Reading an antibody interface with a Planctomycetaceae protein, edit by edit

Target, a carboxypeptidase regulatory-like domain-containing protein from a Planctomycetaceae bacterium: MLTLLHFLFVFGCGIRVGEVSGTVTIHGEPAPEGLRVMFQSKDSDAETIFANTGVGGRYQLIHRSGKKGIEPGTYLVSIDFWGEGAFLPPELAKVEIPKKYRDGNSSLTCTVPSGGTVFDIAIE

Starting antibody Fv: VH: EVQLQQPGPVLVKPGASVRMSCKASGYISKITYDNWVKQSHGKSLEWIGIIDFRSGYTKYNQKFKGKATLTVDTSSSTAYMELNSLTSEDSAVYYCTRKVPQEGYPSGKYYWGQGTSVTVSS VL: DVVLTQTPLSLPVNIGDQASISCKSTKSLRRSKRFYYLDWYLQKPGQSPQLLIYLASIRASGVPDRFSGSGSGTDFTLKISRVEAEDLGVYYCFQTAGPYTFGSGTKLEIK

A model of the two together, with the target as the first chain:
């Protein structure tokens, strides 16, 4: 008599993430460092993930757990500046990002599969 | 872990100037901003100004223009604030704080120094 | 300059109570349709301030989900669903829409 299996406790202790990376370009040129790429889940009001562009306009999403990527799903994507509030140094102030790419106005979407994806963002 | 190191208490005479440092104890992204905040004993917080580490570009609270000067030394990850023409009203704790892009921290990581106590006494 | 008015200035509570702190701005803090340039800080006795909420509604990393921020335009609220002893201290709202300013502070203390 061994009934020690009265419950199977399966934590999703490995948060399932798909790796997401990409390159931001502005008129075909790599975006400067210091842009913020925002992914807002369309299926969860609480899921918002940010990444910053680095050298060559490259970005990579990091889940709040520290894992590389984000949970699979569909995300609304927008671009803004990495800064402190409305403070914007002159070098970043020269960068024009049309409203259609900005938070609240963006129609960019990215569907993230469990295997991850590359999502390039071309600002025209 | 990165920490912001500020000097210990400083006692100065009225009319003097003081320059205090805020040094990061580790890697800091070159895209970071340092803010300075005043807190008089038992009082609320007052923002003094912000400086961009890359360009040295600053903005100040109007109350502190002419009183405070912010500078940076990017090679040492150090920000500085100089207060001039000190009076007893300048006696306070002065904090530096830095918001840094960091993996695993989607909003960036926020660091606060422990504060420098400045006492202006005749 | 943007003035932030916090109410109440002092908020006595029992452990386990819900707490609500208001911050009202003289100017709109809107960043976008969903986000506002309004942060919340807690300064515990003898400590530097620590960030709780940014963009009005987003909890900073490591902040318990009993803290929530809401509001829009000029009116913002921080709520603590069940106050714990570690939540005691002074709460500040902080705006970054213009030259930055802190609210006057709200002291959360035991009745």

The site combines a strand surface around target Met38 and Phe50, a loop running from Trp82 through Glu84 and Phe87 to Pro89, and the acidic residues Glu33, Asp80 and Asp103. Antibody residues are marked HC (heavy chain) or LC (light chain), with numbering sequential along each chain. Nothing here is measured in a lab: all structures and effects come from computational prediction.

The first variant, LC Phe35Leu, is predicted to be tolerated. In CDR-L1, the phenylalanine rests against target Met38, Gln40 and Asp103, while leucine only grazes Met38 and Asp103. The ring's extra contact apparently adds little, and the starting design remains the running best.

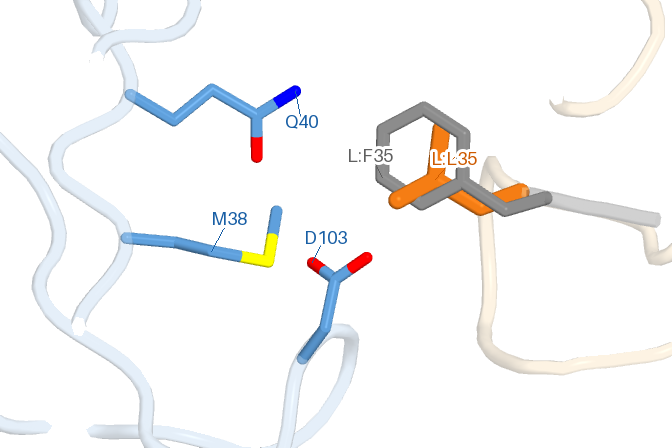
LC Phe35Leu beside target Met38, Gln40 and Asp103, with the old side chain gray, the new one orange and target residues blue. The close-ups each come from a single predicted structure, whose polar contacts are dashed; the text counts only contacts that most of the models share.

HC Gly104Arg, in CDR-H3, leaves predicted stability about the same. Glycine just brushes target Ile62, and arginine finds no lasting partner, despite the acidic residues in the site. The edit is dropped.

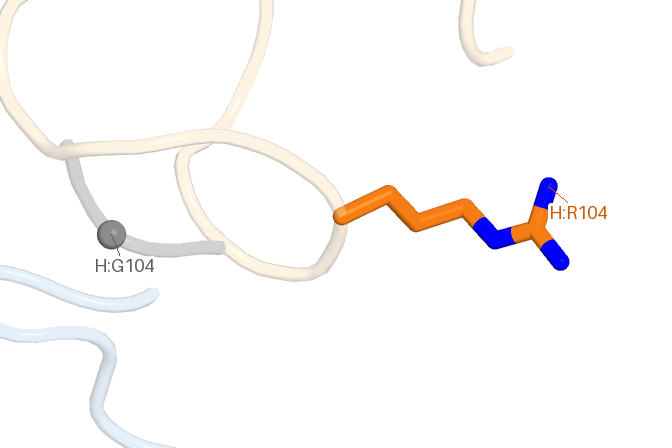
HC Gly104Arg, with the old binder overlaid on the new pose and no target residue close enough to draw.

LC Phe35Lys is predicted to be neutral. Lysine trades the ring's packing for a salt bridge with target Asp103. The pose shifts, with HC Pro106 leaving target Phe50 and hydrogen bonding to Arg36 through the backbone. Gains and losses seem to cancel, so phenylalanine stays.

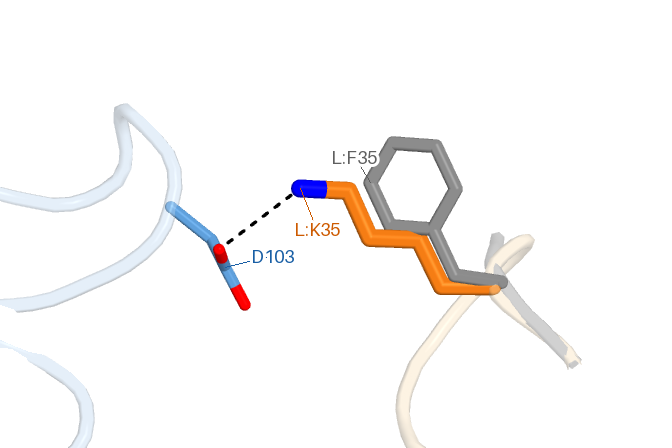
LC Phe35Lys near target Asp103, with the old binder overlaid on the new pose.

LC Thr96Pro is predicted to destabilize the complex and is discarded. This CDR-L3 position keeps its backbone hydrogen bond with target Ala86, so the local contact does not explain the result. Proline's rigidity may be felt farther away, where HC Ile31 loses target Gly34 and Trp82, though other contacts form.

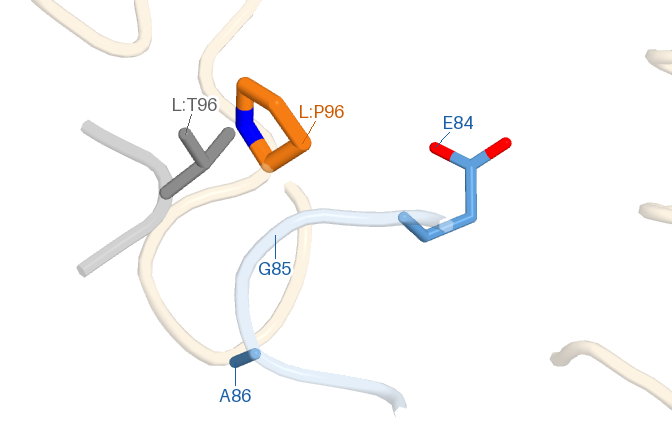
LC Thr96Pro alongside target Glu84, Gly85 and Ala86.

With HC Tyr105Gly, the complex is predicted to be more stable. The tyrosine has no steady target contact, whereas glycine makes a backbone hydrogen bond with target Gln60. HC Gln102 gains a backbone hydrogen bond to target Asn52, and LC Arg34 a salt bridge with Asp103. Removing a bulky side chain plausibly lets CDR-H3 settle against the strands. This becomes the running best.

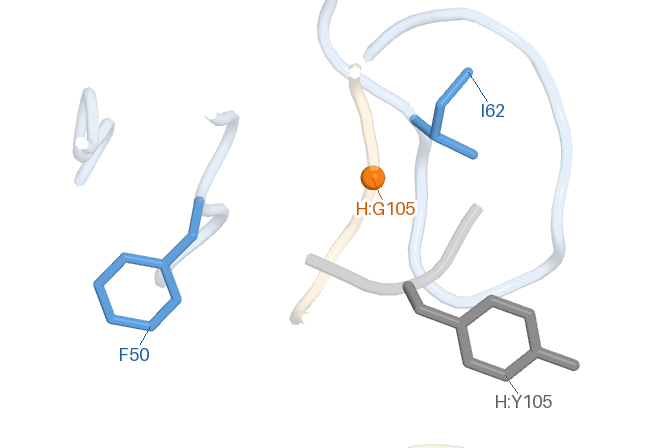
HC Tyr105Gly near target Phe50 and Ile62, with the old binder overlaid on the new pose.

HC Ile31Arg + Pro101Leu is predicted to be advantageous. In CDR-H1, isoleucine lies against target Glu33, while the longer arginine reaches a salt bridge with Glu91 and packs against Leu92. In CDR-H3, proline's packing on target Asn52 and Trp82 gives way to light leucine contacts with Gly34, Asn52 and Glu84. HC Arg54 also pairs with target Glu33, although LC Arg31 loses its bridge to Asp80. The new charge pairs suit an acidic surface, but neither edit can be credited alone. Both are carried forward.

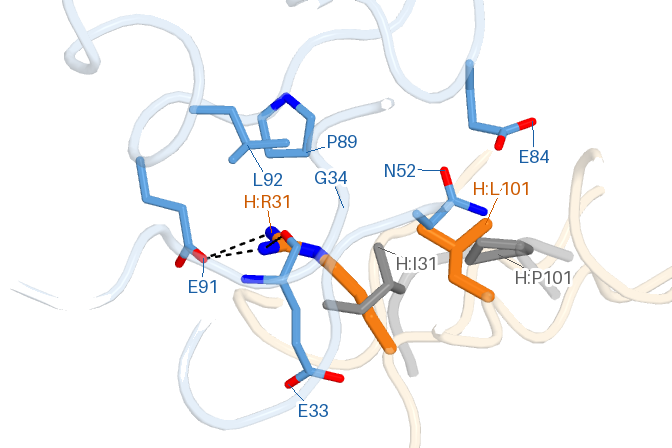
HC Ile31Arg + Pro101Leu among target Glu33, Gly34, Asn52, Glu84, Pro89, Glu91 and Leu92.

HC Ile50Phe + Tyr57Asp is predicted to be severely damaging. In the running best, both CDR-H2 residues press against target Phe87, and the tyrosine also covers Pro89 and Pro90. The variant yields no reliable pose, so its contacts cannot be read. Aspartate is a poor match for that nonpolar patch and phenylalanine may crowd it, but the two effects cannot be separated. Neither edit is kept.

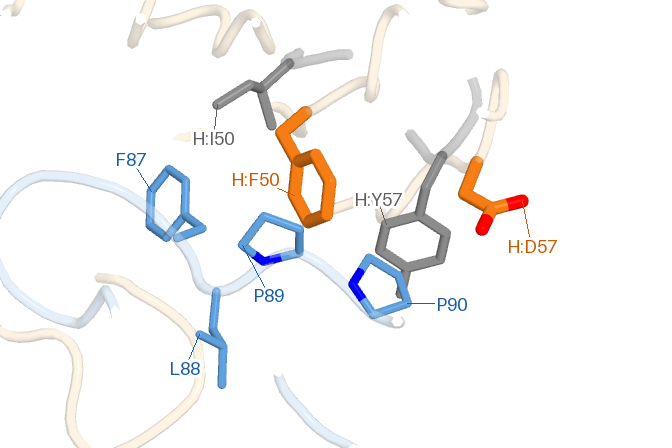
HC Ile50Phe + Tyr57Asp by target Phe87, Leu88, Pro89 and Pro90.

LC Ile58Phe makes little predicted difference. Both side chains sit against target Phe50 from CDR-L2, and the larger one gains no additional partner. Isoleucine stays.

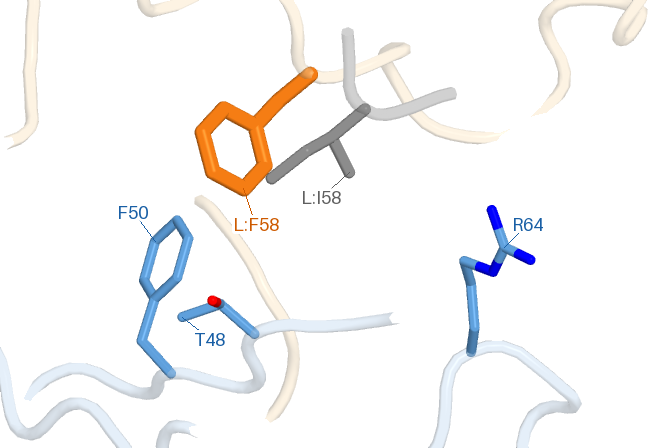
LC Ile58Phe with target Thr48, Phe50 and Arg64.

LC Phe35Leu, now on a background with three HC edits, is predicted to stabilize the complex. Here phenylalanine contacts target Met38, Thr48 and Phe50, and leucine retains only Met38. Meanwhile, LC Arg31 recovers its salt bridge with target Asp80, though it also nears the like-charged Arg102. The smaller residue may let CDR-L1 sit better in this setting, an advantage absent from the starting design. Leucine joins the running best.

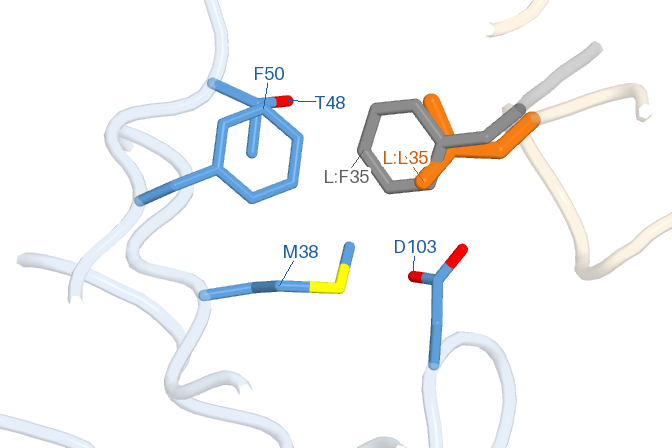
LC Phe35Leu with target Met38, Thr48, Phe50 and Asp103.

HC Lys30Thr is predicted to be tolerated. The lysine forms a salt bridge with target Glu33 in the starting design, but by now it only skims that residue, as does threonine. With HC Arg54 paired to Glu33, this charge is probably dispensable. The running best is unchanged.

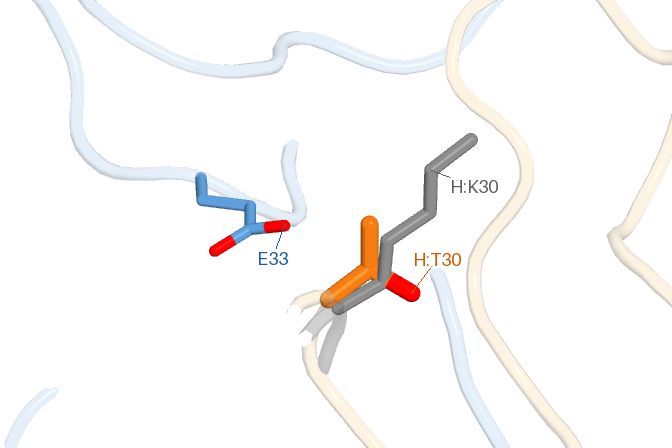
HC Lys30Thr near target Glu33.

Tried with LC Leu35 in place, LC Ile58Phe is predicted to be advantageous and is kept. The ring now spans target Thr48 and Phe50, where isoleucine reaches only Phe50. HC Ser107 also gains a hydrogen bond to target Glu84. Since LC Phe35 previously touched Thr48 and Phe50, shrinking it may have freed room for this ring, which would explain the earlier neutral result.

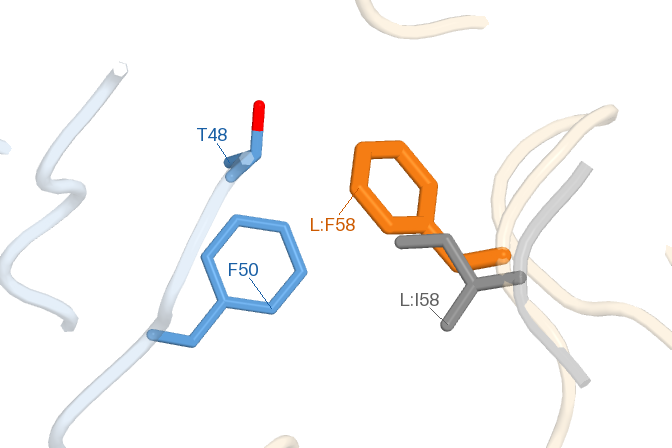
LC Ile58Phe against target Thr48 and Phe50.

LC Tyr37Trp is predicted to be damaging. The CDR-L1 tyrosine lies along target Glu84, Gly85 and Ala86, while tryptophan holds only Gly85. HC Tyr33 gains contacts with target Gly83 and Glu84, but both it and HC Arg31 lose Trp82. The bigger ring probably fits this loop poorly, and tyrosine is retained.

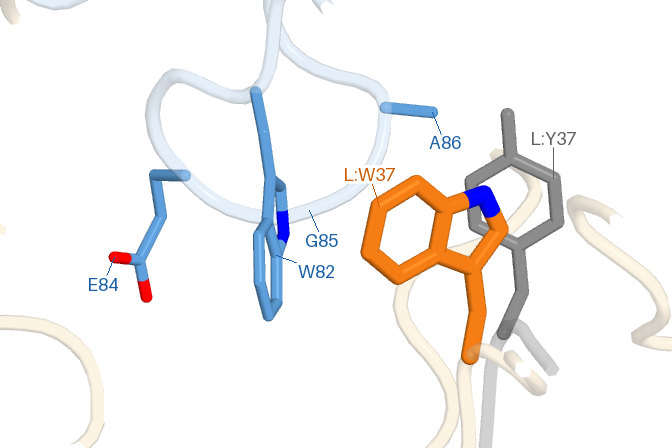
LC Tyr37Trp beside target Trp82, Glu84, Gly85 and Ala86.

Predicted stability falls with LC Lys33Glu. This CDR-L1 position keeps its backbone hydrogen bond to target Asp103 and its contact with Gly104, but stops packing against Asp103. HC Ser107 also loses its hydrogen bond to target Glu84. Placing a negative charge beside an aspartate is a likely cause, and the edit is dropped.

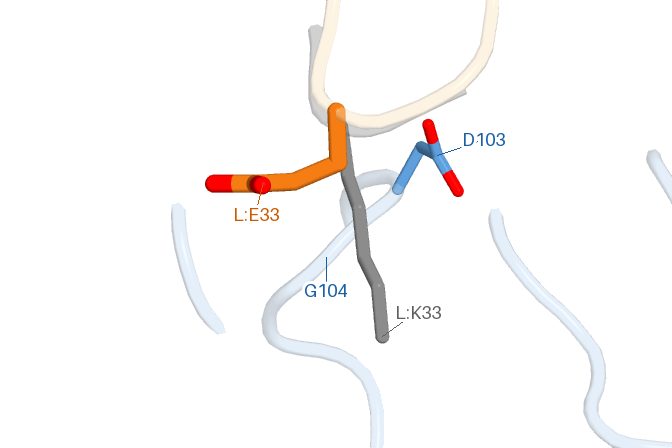
LC Lys33Glu next to target Asp103 and Gly104.

HC Gln102Glu is predicted to be neutral. Both residues make the same backbone hydrogen bond to target Asn52, which presumably depends little on the side chain. Glutamine stays.

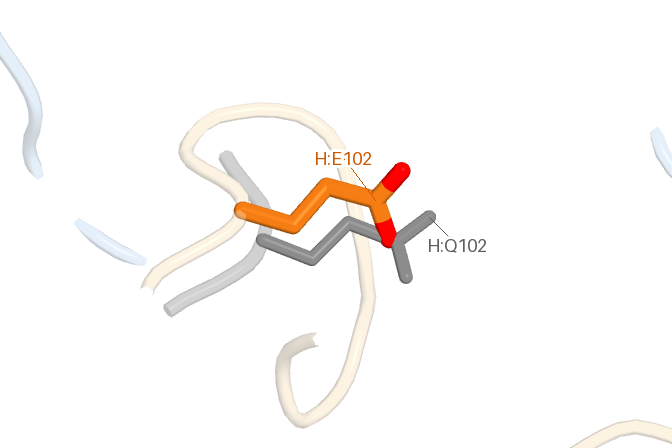
HC Gln102Glu, with no target residue close enough to draw.

The overall best design carries HC Ile31Arg + Pro101Leu + Tyr105Gly and LC Phe35Leu + Ile58Phe. Its interface is confidently modelled, and the complex is predicted to be far more stable than the starting one.

Final sequence: VH: EVQLQQPGPVLVKPGASVRMSCKASGYISKRTYDNWVKQSHGKSLEWIGIIDFRSGYTKYNQKFKGKATLTVDTSSSTAYMELNSLTSEDSAVYYCTRKVLQEGGPSGKYYWGQGTSVTVSS VL: DVVLTQTPLSLPVNIGDQASISCKSTKSLRRSKRLYYLDWYLQKPGQSPQLLIYLASFRASGVPDRFSGSGSGTDFTLKISRVEAEDLGVYYCFQTAGPYTFGSGTKLEIK

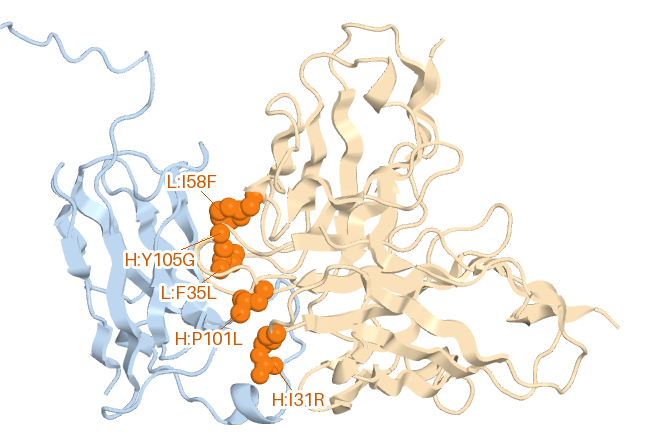
The whole final complex, with the target pale blue, the binder pale orange and side chains that differ from the start as orange spheres.

For this target, the predictions favor nonpolar cover over Phe87, Pro89 and Pro90, supplied by HC Tyr33, Ile50 and Tyr57. Beside target Thr48 and Phe50, they favor an aromatic ring at LC 58 together with the smaller leucine at LC 35. Positive side chains meet the target's acids: HC Arg31 at Glu91, HC Arg54 at Glu33, HC Lys99 at Glu84, LC Arg31 at Asp80, and LC Lys33 and Arg34 near Asp103. CDR-H3 does better with glycine than tyrosine at HC 105, and makes backbone hydrogen bonds to target Asn52.

The predictions argue against an acid at LC 33, tryptophan at LC 37, proline at LC 96, and the combination of phenylalanine at HC 50 with aspartate at HC 57. They also suggest that a neutral edit deserves another try once the surrounding interface has changed.